Biochemist: One tyrosine on latexin, here the protein from the bichir family, Polypteridae, stands out at this site. Four binder residues crowd against it in the starting model: three from the first loop and one from the third. The binder is a nanobody, and both chains are counted straight through from their first residue, not by an antibody numbering scheme.
Target, latexin: MKELNPSYYETTRAAQVALHYTNYQHASLFSHFSYGTVKSCSLEELPGVGNKYHLVFTEDKTSSEDVMGIHTAQILFSHTETRTAPQVNCTYNDTAKANTADDEHAFYEHMRKQGKLVDGKYIPDGHGNIPAEMKPFWLLGRIASSYVMWQESSESTLYNMATVLSFQQLRPEDDFLDFEYVVLLHDMVSQEITQWSMHVRWNPTQGVKVLNYARDPRNIPFPGTAKATMSPASLS
Starting binder: EVQLVESGGGLVQAGGSLRLSCVASGITSPLILMAWYRQPPGNERDWVATILVKMTFYADSVKGRFTVSRDNAKNTLYLQMNSLEPEDTATYYCWDYVHEIWGQGTLVTVSS

Folding the sequences together gives this model.
Amino acid sequence: MKELNPSYYETTRAAQVALHYTNYQHASLFSHFSYGTVKSCSLEELPGVGNKYHLVFTEDKTSSEDVMGIHTAQILFSHTETRTAPQVNCTYNDTAKANTADDEHAFYEHMRKQGKLVDGKYIPDGHGNIPAEMKPFWLLGRIASSYVMWQESSESTLYNMATVLSFQQLRPEDDFLDFEYVVLLHDMVSQEITQWSMHVRWNPTQGVKVLNYARDPRNIPFPGTAKATMSPASLS
Amino acid sequence: EVQLVESGGGLVQAGGSLRLSCVASGITSPLILMAWYRQPPGNERDWVATILVKMTFYADSVKGRFTVSRDNAKNTLYLQMNSLEPEDTATYYCWDYVHEIWGQGTLVTVSS
């Protein structure tokens, strides 16, 4: 066990992976978890297995709330020959979580009743604006991207979702809303920007599910383009 | 037809400054991700700087000396180059991700 400086890059990277996991598991289309700061981190080196990070970190505090979200997490980055998604255990104080159930239900009923399929492009737009009616779809894209960023992270990456290029609602076949998303992810370590497609479904009872995703192989002339493979082990 | 036209290149002494412009015309979608690249004589294109919505990113070799910016009203991307070095000699190209197009380039020569 080696204590790490909470402000170190590797500490922030591990916390962001835990946050990606937490957003995918627990965020809503009306509220998400924002990164605050790391309070403590220790590294457990496991020869022949990988590196395990033990973290306590906070959410970003809003100016109107005194209750701060605190997360306790363990993240294992495996050192096997075949890359696998980091293994995450994370808990947080539930009293800080926003209650968005009424908003989610109202949105779901609206979407089921409106009678036409929706789509959108460039969210935010070139000026950084998100139209109010697009906000739930932008947050849906962020939550779905958190799955990809969690699955694809390593000790050498620090992913963030840069933008939603497009989304398109698919014809409903059950009680889920289904979408195809195309997003840009930014790796803050390499400065690479990569394009990903995702099949995303949602309902208020079961939350967000990513059924499959793929990196777009389109040639993006950017230095050090990382090779990404579609490997959603949790989605078979 | 979508086009990108670079301008502002020229001959400058080491330590000098230049400002490059890239004007986009005929655009059919927003200019959300644009970049500057450079191709030194006899070498491949190297990434210089990127603007994505409001975020900017720089190659290590130009960080602190170059600044990328954009004027959305004029559909123009800029590269301000300060403290130029002979190693900055290259043809500079702008690139737009959404339309998948390059400009024709503008030559920058930095003499010692």
């Amino acid at each position: 066990m080696k204590e790490l400086n909470p402000s170190y890059y590797e500490t922030t990277r591990a916390a962001q992976v835990a946050l990606h996991y937490t957003n995918y598991q627990h965020a809503s289309l009306f509220s998400h978890f924002s990164y605050g700061t790391v309070k403590s981190c220790s590294l457990e080196e496991l020869p022949g297995v990988g590196n395990k990070y033990h973290l306590v970190f906070t959410e970003d505090k809003t100016s109107s709330e005194d209750v701060m979200g605190i997360h306790t997490a363990q993240i294992l980055f495996s050192h096997t020959e075949t890359r696998t998604a980091p293994q995450v255990n994370c808990t947080y104080n539930d009293t800080a979580k926003a209650n968005t159930a009424d908003d989610e239900h109202a949105f779901y009923e609206h979407m089921r009743k409106q009678g036409k399929l929706v789509d959108g492009k460039y969210i935010p737009d070139g000026h950084g604006n998100i139209p109010a009616e697009m906000k739930p779809f932008w947050l849906l894209g962020r939550i779905a991207s958190s799955y990809v960023m969690w699955q694809e992270s390593s000790e050498s990456t620090l992913y963030n979702m840069a933008t939603v290029l497009s989304f398109q609602q698919l014809r409903p076949e059950d009680d889920f809303l289904d979408f195809e998303y195309v997003v840009l992810l930014h790796d803050m370590v390499s400065q690479e920007i990569t394009q990903w497609s995702m099949h995303v479904r949602w309902n208020p009872t079961q939350g967000v599910k990513v059924l499959n995703y793929a990196r777009d192989p389109r040639n993006i002339p950017f230095p050090g383009t990382a090779k990404a493979t579609m490997s959603p082990a949790s989605l078979s | 037809e979508v086009q990108l036209v670079e301008s502002g290149g020229g001959l400058v002494q080491a330590g000098g400054s230049l400002r490059l412009s890239c004007v986009a015309s005929g655009i059919t979608s927003p200019l959300i991700l644009m970049a500057w690249y450079r191709q030194p004589p006899g070498n491949e294109r190297d990434w210089v700087a990127t603007i994505l919505v409001k975020m900017t990113f720089y190659a290590d070799s130009v960080k602190g000396r170059f600044t990328v910016s954009r004027d959305n009203a004029k559909n123009t991307l800029y590269l301000q180059m300060n403290s130029l070095e002979p190693e900055d000699t290259a043809t500079y190209y702008c690139w737009d991700y959404v339309h998948e197009i390059w400009g024709q380039g503008t030559l920058v020569t930095v003499s010692s």

Structural biologist: That tyrosine is the target's Tyr122, and the binder residues on it are Ser29, Pro30, Ile32 and Val98. Bear in mind that the structures and the binding verdicts alike are computed; nothing here has been measured.

Biochemist: Start with Val98, in the binder's third loop, where it packs on the target's Tyr122. The edit is V98I, which keeps the side chain greasy but makes it slightly larger. What's the predicted effect on binding to the target?

Structural biologist: Negative. The model no longer settles on a trustworthy placement, so there are no new contacts to set against the old one on Tyr122. My inference is that the extra bulk of isoleucine is poorly accommodated there. The starting design remains the current lead.

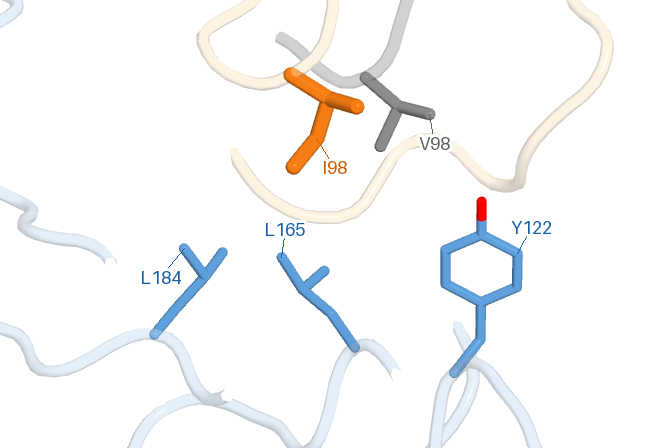
V98I in close-up, with the old side chain in gray, the new one in orange and the target's Tyr122, Leu165 and Leu184 in blue. The close-ups each come from a single predicted structure, whose polar contacts are dashed; the text goes by what most predictions agree on, which may be fewer bonds.

Biochemist: Next is Val53, in the binder's second loop. It makes only slight contact with the target's Asp125, Gly126 and Gly128. Will V53N let the binder engage the target more strongly, going by the predictions?

Structural biologist: No, less strongly. With asparagine there, the predicted complex is too uncertain to read contacts from. Asparagine is close to valine in size but polar, so perhaps a greasy side chain suits this spot better, even with so light a touch. The current lead is unchanged.

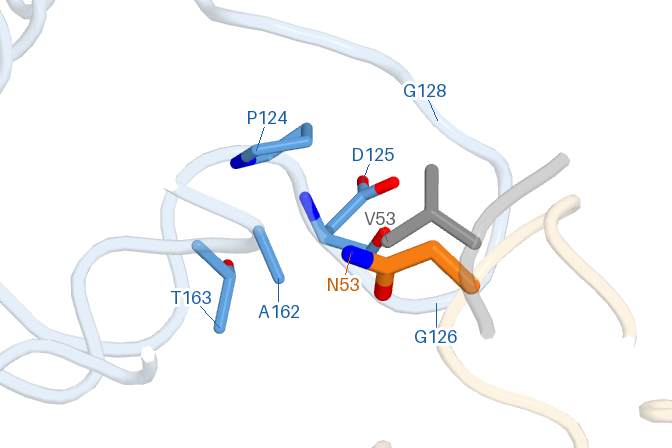
V53N in close-up, with the target's Pro124, Asp125, Gly126, Gly128, Ala162 and Thr163.

Biochemist: Phe57 is also in the second loop, and its ring lies against the target's His186 and Gln191. Take F57N. Is the binder predicted to attach to the target better than before?

Structural biologist: No, it attaches less well. Again the model gives no dependable pose. Asparagine has neither the ring nor the bulk of phenylalanine, so the likely cost is the packing against His186 and Gln191. Phe57 stays, and so does the current lead.

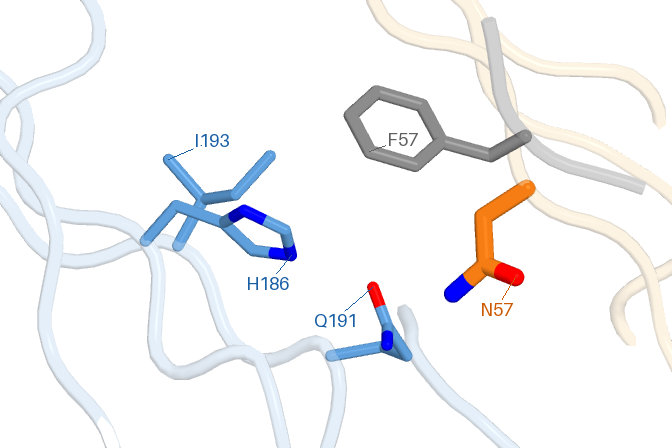
F57N in close-up, with the target's His186, Gln191 and Ile193.

Biochemist: Now two edits in one candidate, S29H/P30G. Both positions are in the binder's first loop, and both side chains pack on Tyr122 of the target. Does this variant represent a predicted improvement in binding?

Structural biologist: Yes, an improvement, and it becomes the current lead. His29 still packs on Tyr122, and its backbone now hydrogen-bonds with the backbone of the target's Gly126. Gly30 leaves Tyr122 and only grazes Gly126 and His127.

The whole pose shifts as well. Binder Ile32 gains Asp125, Leu52 gains Ile193, and Trp47 trades Gln191 for Ala226, while Trp102 lets go of Pro221. The new backbone bond may help, but the edits arrived together, so neither can claim the gain.

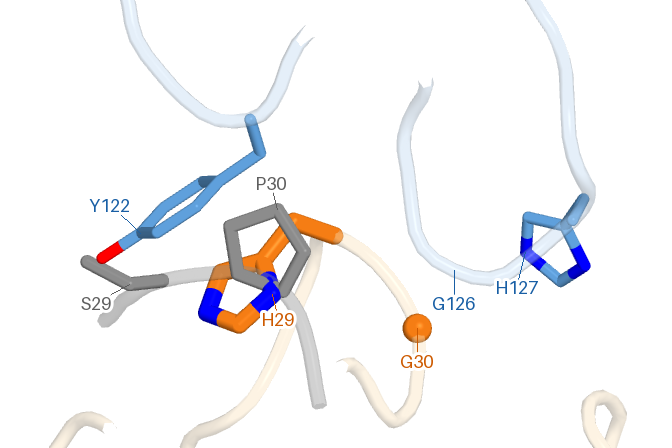
S29H/P30G in close-up, the old binder laid onto the new pose, with the target's Tyr122, Gly126 and His127.

Biochemist: Then test position 29 by itself. On the current lead, H29V replaces a polar aromatic ring with a small greasy side chain. Would it hurt the binder's predicted grip on the target?

Structural biologist: Yes, it would weaken predicted binding, and by a large margin. The lead's histidine has its packing on Tyr122 and its backbone bond with Gly126; with valine, no reliable pose emerges. Valine lacks both the ring and its polar nitrogens, which is a plausible reason. His29 is kept.

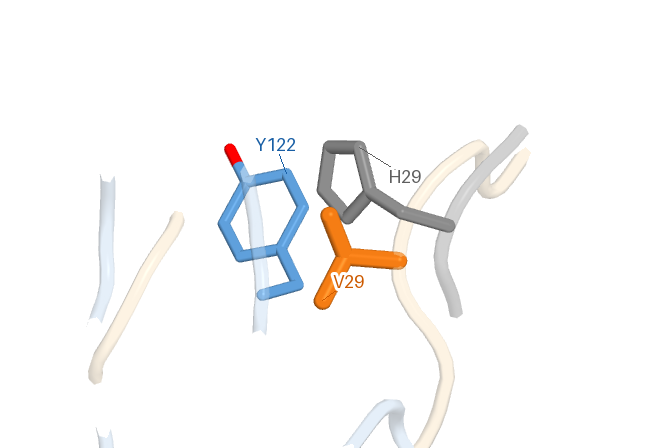
H29V in close-up, with the target's Tyr122.

Biochemist: Here is another double, H29Y/Y97I. The first edit puts a larger aromatic ring at position 29. The second changes Tyr97 in the third loop, which packs on the target's Leu184 and Ile220 and hydrogen-bonds to Gln195. Tell me whether the pair affects how the binder is predicted to bind.

Structural biologist: It seems to: predicted binding weakens, and heavily. Neither new side chain can be placed with confidence. Isoleucine has no hydroxyl, so it can't replace the side-chain hydrogen bond that tyrosine can offer Gln195, and that may be part of the loss. How much belongs to Tyr29 is unknown, since the edits were made together. The current lead keeps His29 and Tyr97.

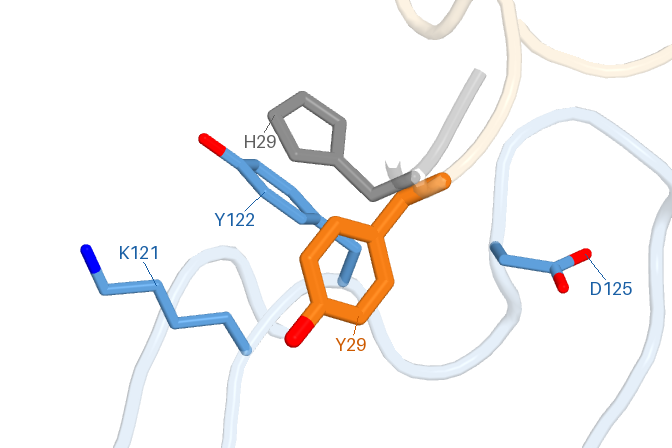
The H29Y edit in close-up, with the target's Lys121, Tyr122 and Asp125.

Biochemist: G30S/V53N also joins two loops. Gly30 lightly touches the target's Gly126 and His127. In the current lead Val53 brushes Asp125, Gly126, Ala162 and Thr163. What's the predicted effect on binding?

Structural biologist: Negative, and strongly so. Once more the modelled interface is too unsure to list contacts. V53N alone was also predicted to be worse, though on the starting design, so the polar asparagine may well contribute here. Serine at position 30 was never tried alone, and its share stays open. Neither edit is carried forward.

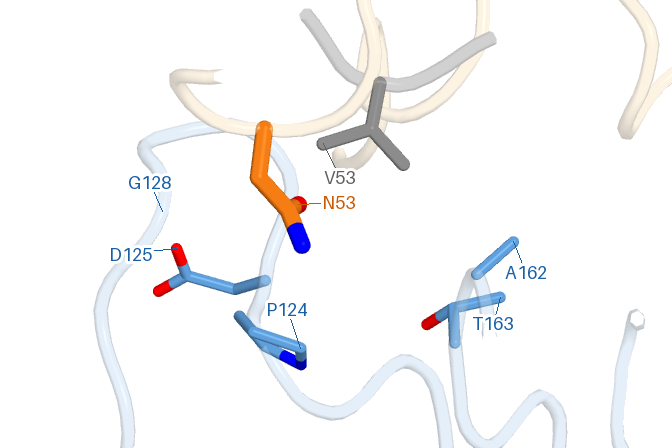
The V53N edit in close-up, with the target's Pro124, Asp125, Gly128, Ala162 and Thr163.

Biochemist: Between those first-loop positions sits Leu31, which has only a glancing contact with the target's Gly126. The edit is L31G, removing the side chain altogether. Will it let the binder engage the target more strongly, as predicted?

Structural biologist: Yes, more strongly, and the gain is large. Gly31 makes the same faint contact with Gly126 as the leucine did. Elsewhere, binder Ile32 now also packs on the target's Leu165, while the side chain of binder Arg70 loses its hydrogen bond to the backbone of Gly126.

One gain and one loss don't account for so big a change. Perhaps a bulky greasy side chain with little to pack on was simply a liability. L31G joins the current lead.

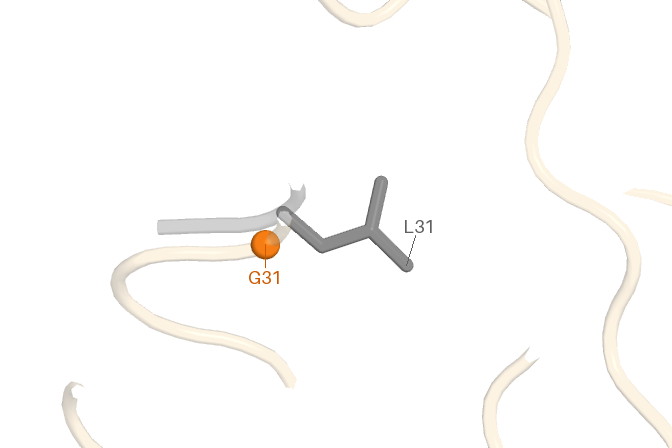
L31G in close-up, where no target residue is close enough to be drawn.

Biochemist: His99, in the third loop, has no lasting contact with the target. H99D makes it acidic. Could you say whether the binder is then predicted to attach better than before?

Structural biologist: Yes, it attaches better. Yet Asp99 has no lasting contact either, and no other contact is seen to change. The contacts therefore don't explain the improvement, and I'd leave the cause open. The edit is carried forward, so the current lead now has His29, Gly30, Gly31 and Asp99.

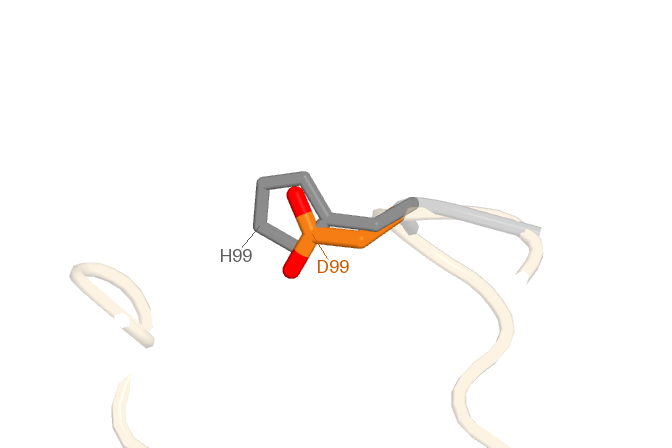
H99D in close-up, where no target residue is close enough to be drawn.

Biochemist: Back to Val98, still packed on the target's Tyr122. V98T keeps roughly the same size but adds a hydroxyl. Does this variant represent a predicted improvement?

Structural biologist: No, a regression. Threonine still packs on Tyr122, so the contact survives while the predicted binding drops. The natural inference is that a more polar side chain is less at home against that ring. Val98 stays in the current lead.

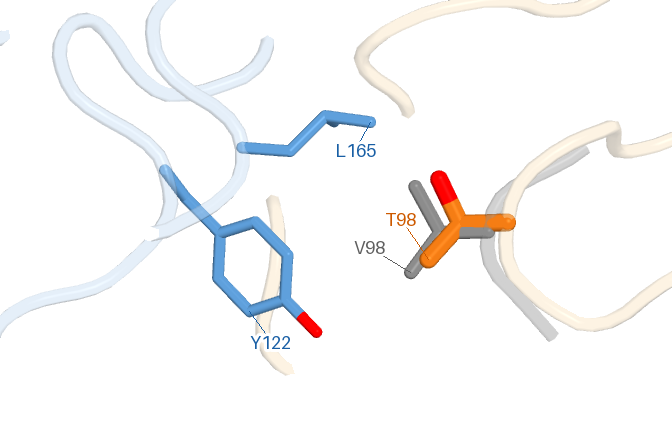
V98T in close-up, with the target's Tyr122 and Leu165.

Biochemist: Position 29 once more. H29F retains an aromatic ring but drops the polar nitrogens of histidine. Would it hurt the predicted grip on the target?

Structural biologist: Yes, it would weaken predicted binding by a wide margin. Phe29 ends up with no lasting contact, so both the packing on Tyr122 and the backbone bond with Gly126 are gone.

The pose moves too. Binder Val53 packs on Thr163 and Lys54 on His127 and Gly128, while Leu52 loses His186. A ring alone seems not to be enough here; histidine's polar character may matter. The current lead holds.

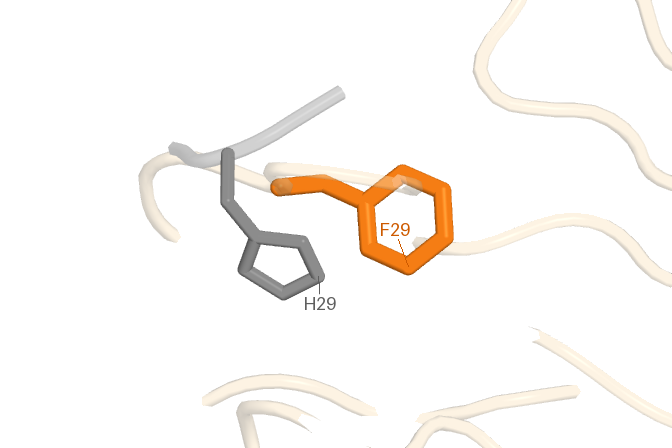
H29F in close-up, the old binder laid onto the new pose, with no target residue close enough to be drawn.

Biochemist: Glu100, in the third loop, forms a salt bridge with the target's Arg218. E100D keeps the negative charge on a shorter side chain. Tell me whether that affects the predicted binding.

Structural biologist: It doesn't appear to. The salt bridge disappears from the model, perhaps because aspartate is too short to reach, and binder Thr50 also loses its packing on Phe222. Even so, the candidate comes out about level with the current lead, and the contacts don't say why those losses cost so little. The edit isn't adopted, so Glu100 remains.

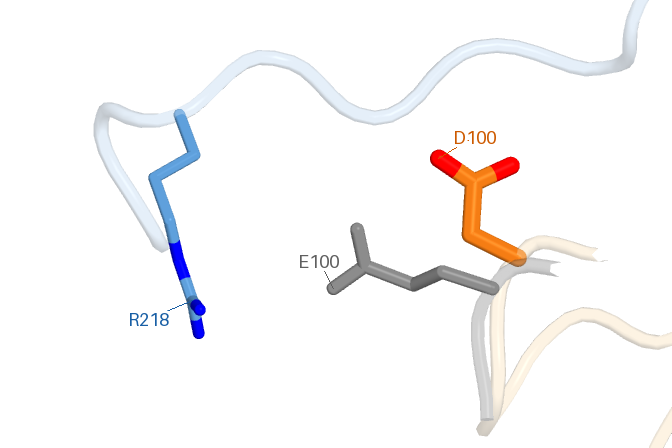
E100D in close-up, with the target's Arg218.

Biochemist: In the second loop, Leu52 packs on the target's Ala162, His186 and Ile193. L52F offers a larger, aromatic side chain. What's the predicted effect on binding?

Structural biologist: Negative, by a large margin. Phe52 keeps all three contacts and even adds Leu184, so counting neighbors would mislead you. The ring may be too bulky for the space leucine fills. Leu52 stays in the current lead.

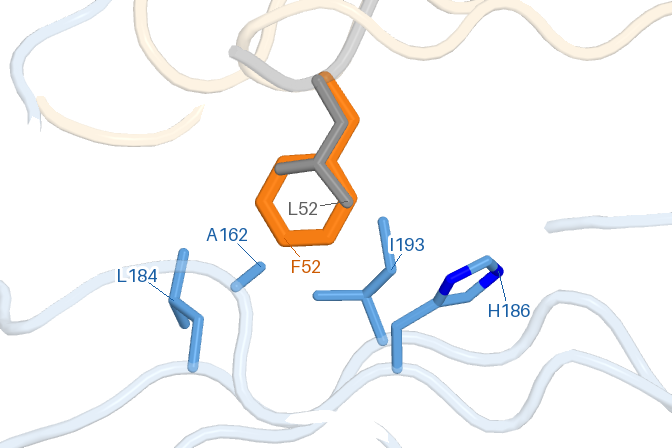
L52F in close-up, with the target's Ala162, Leu184, His186 and Ile193.

Biochemist: And Val53 with a charge, V53E. In the current lead this valine lightly touches Pro124, Asp125, Gly126, Gly128, Ala162 and Thr163 of the target. Will the edit let the binder engage more strongly, by prediction?

Structural biologist: No, far less strongly. Glu53 retains only faint contact with Pro124, Ala162 and Thr163, and binder Tyr97 loses its packing on Leu184. An acidic side chain beside the target's Asp125 would be expected to meet repulsion, which fits the retreat from that residue. The current lead stands.

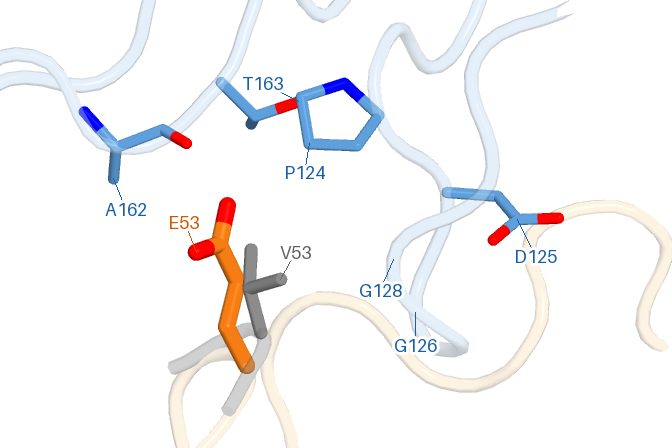
V53E in close-up, with the target's Pro124, Asp125, Gly126, Gly128, Ala162 and Thr163.

Biochemist: Which candidate is best overall, then?

Structural biologist: The one carrying S29H/P30G/L31G/H99D. It is predicted to bind far better than the starting design, and its interface is modelled with confidence.
Final binder: EVQLVESGGGLVQAGGSLRLSCVASGITHGGILMAWYRQPPGNERDWVATILVKMTFYADSVKGRFTVSRDNAKNTLYLQMNSLEPEDTATYYCWDYVDEIWGQGTLVTVSS

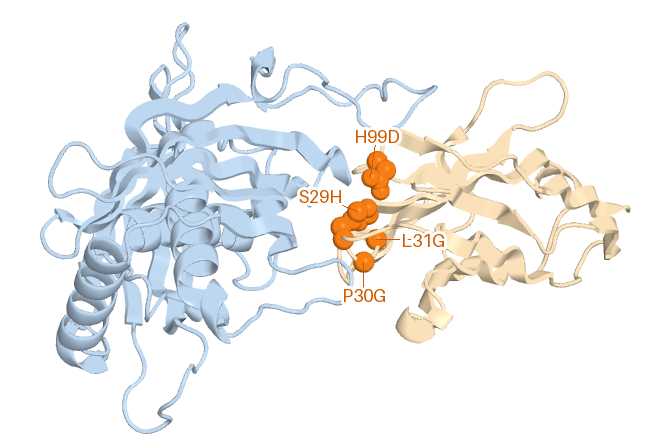
The whole final complex, with the target in pale blue, the binder in pale orange and the side chains that differ from the start as orange spheres.

Biochemist: So what does this target want from a binder?

Structural biologist: Around the target's Tyr122, the predictions favor histidine at binder position 29, with valine, phenylalanine and, in a double edit, tyrosine all faring far worse. They favor valine at 98, neither larger nor more polar. Ile32 packs there too, though it was never varied.

Toward Ala162, His186 and Ile193, they favor leucine at 52 over a bulkier ring, and phenylalanine at 57 over a small polar side chain. Position 53 should stay greasy: avoid asparagine and, above all, glutamate near Asp125.

Tyr97 packs on Leu184 and hydrogen-bonds to Gln195, so it is worth keeping, though its only test was in a pair. An acid at 100 suits Arg218, but the salt bridge itself looks dispensable. Glycine at 31 and aspartate at 99 are favored for reasons the contacts don't settle, and glycine at 30 has support only alongside His29. Above all, judge a side chain by its fit and polarity, not by how many neighbors it touches.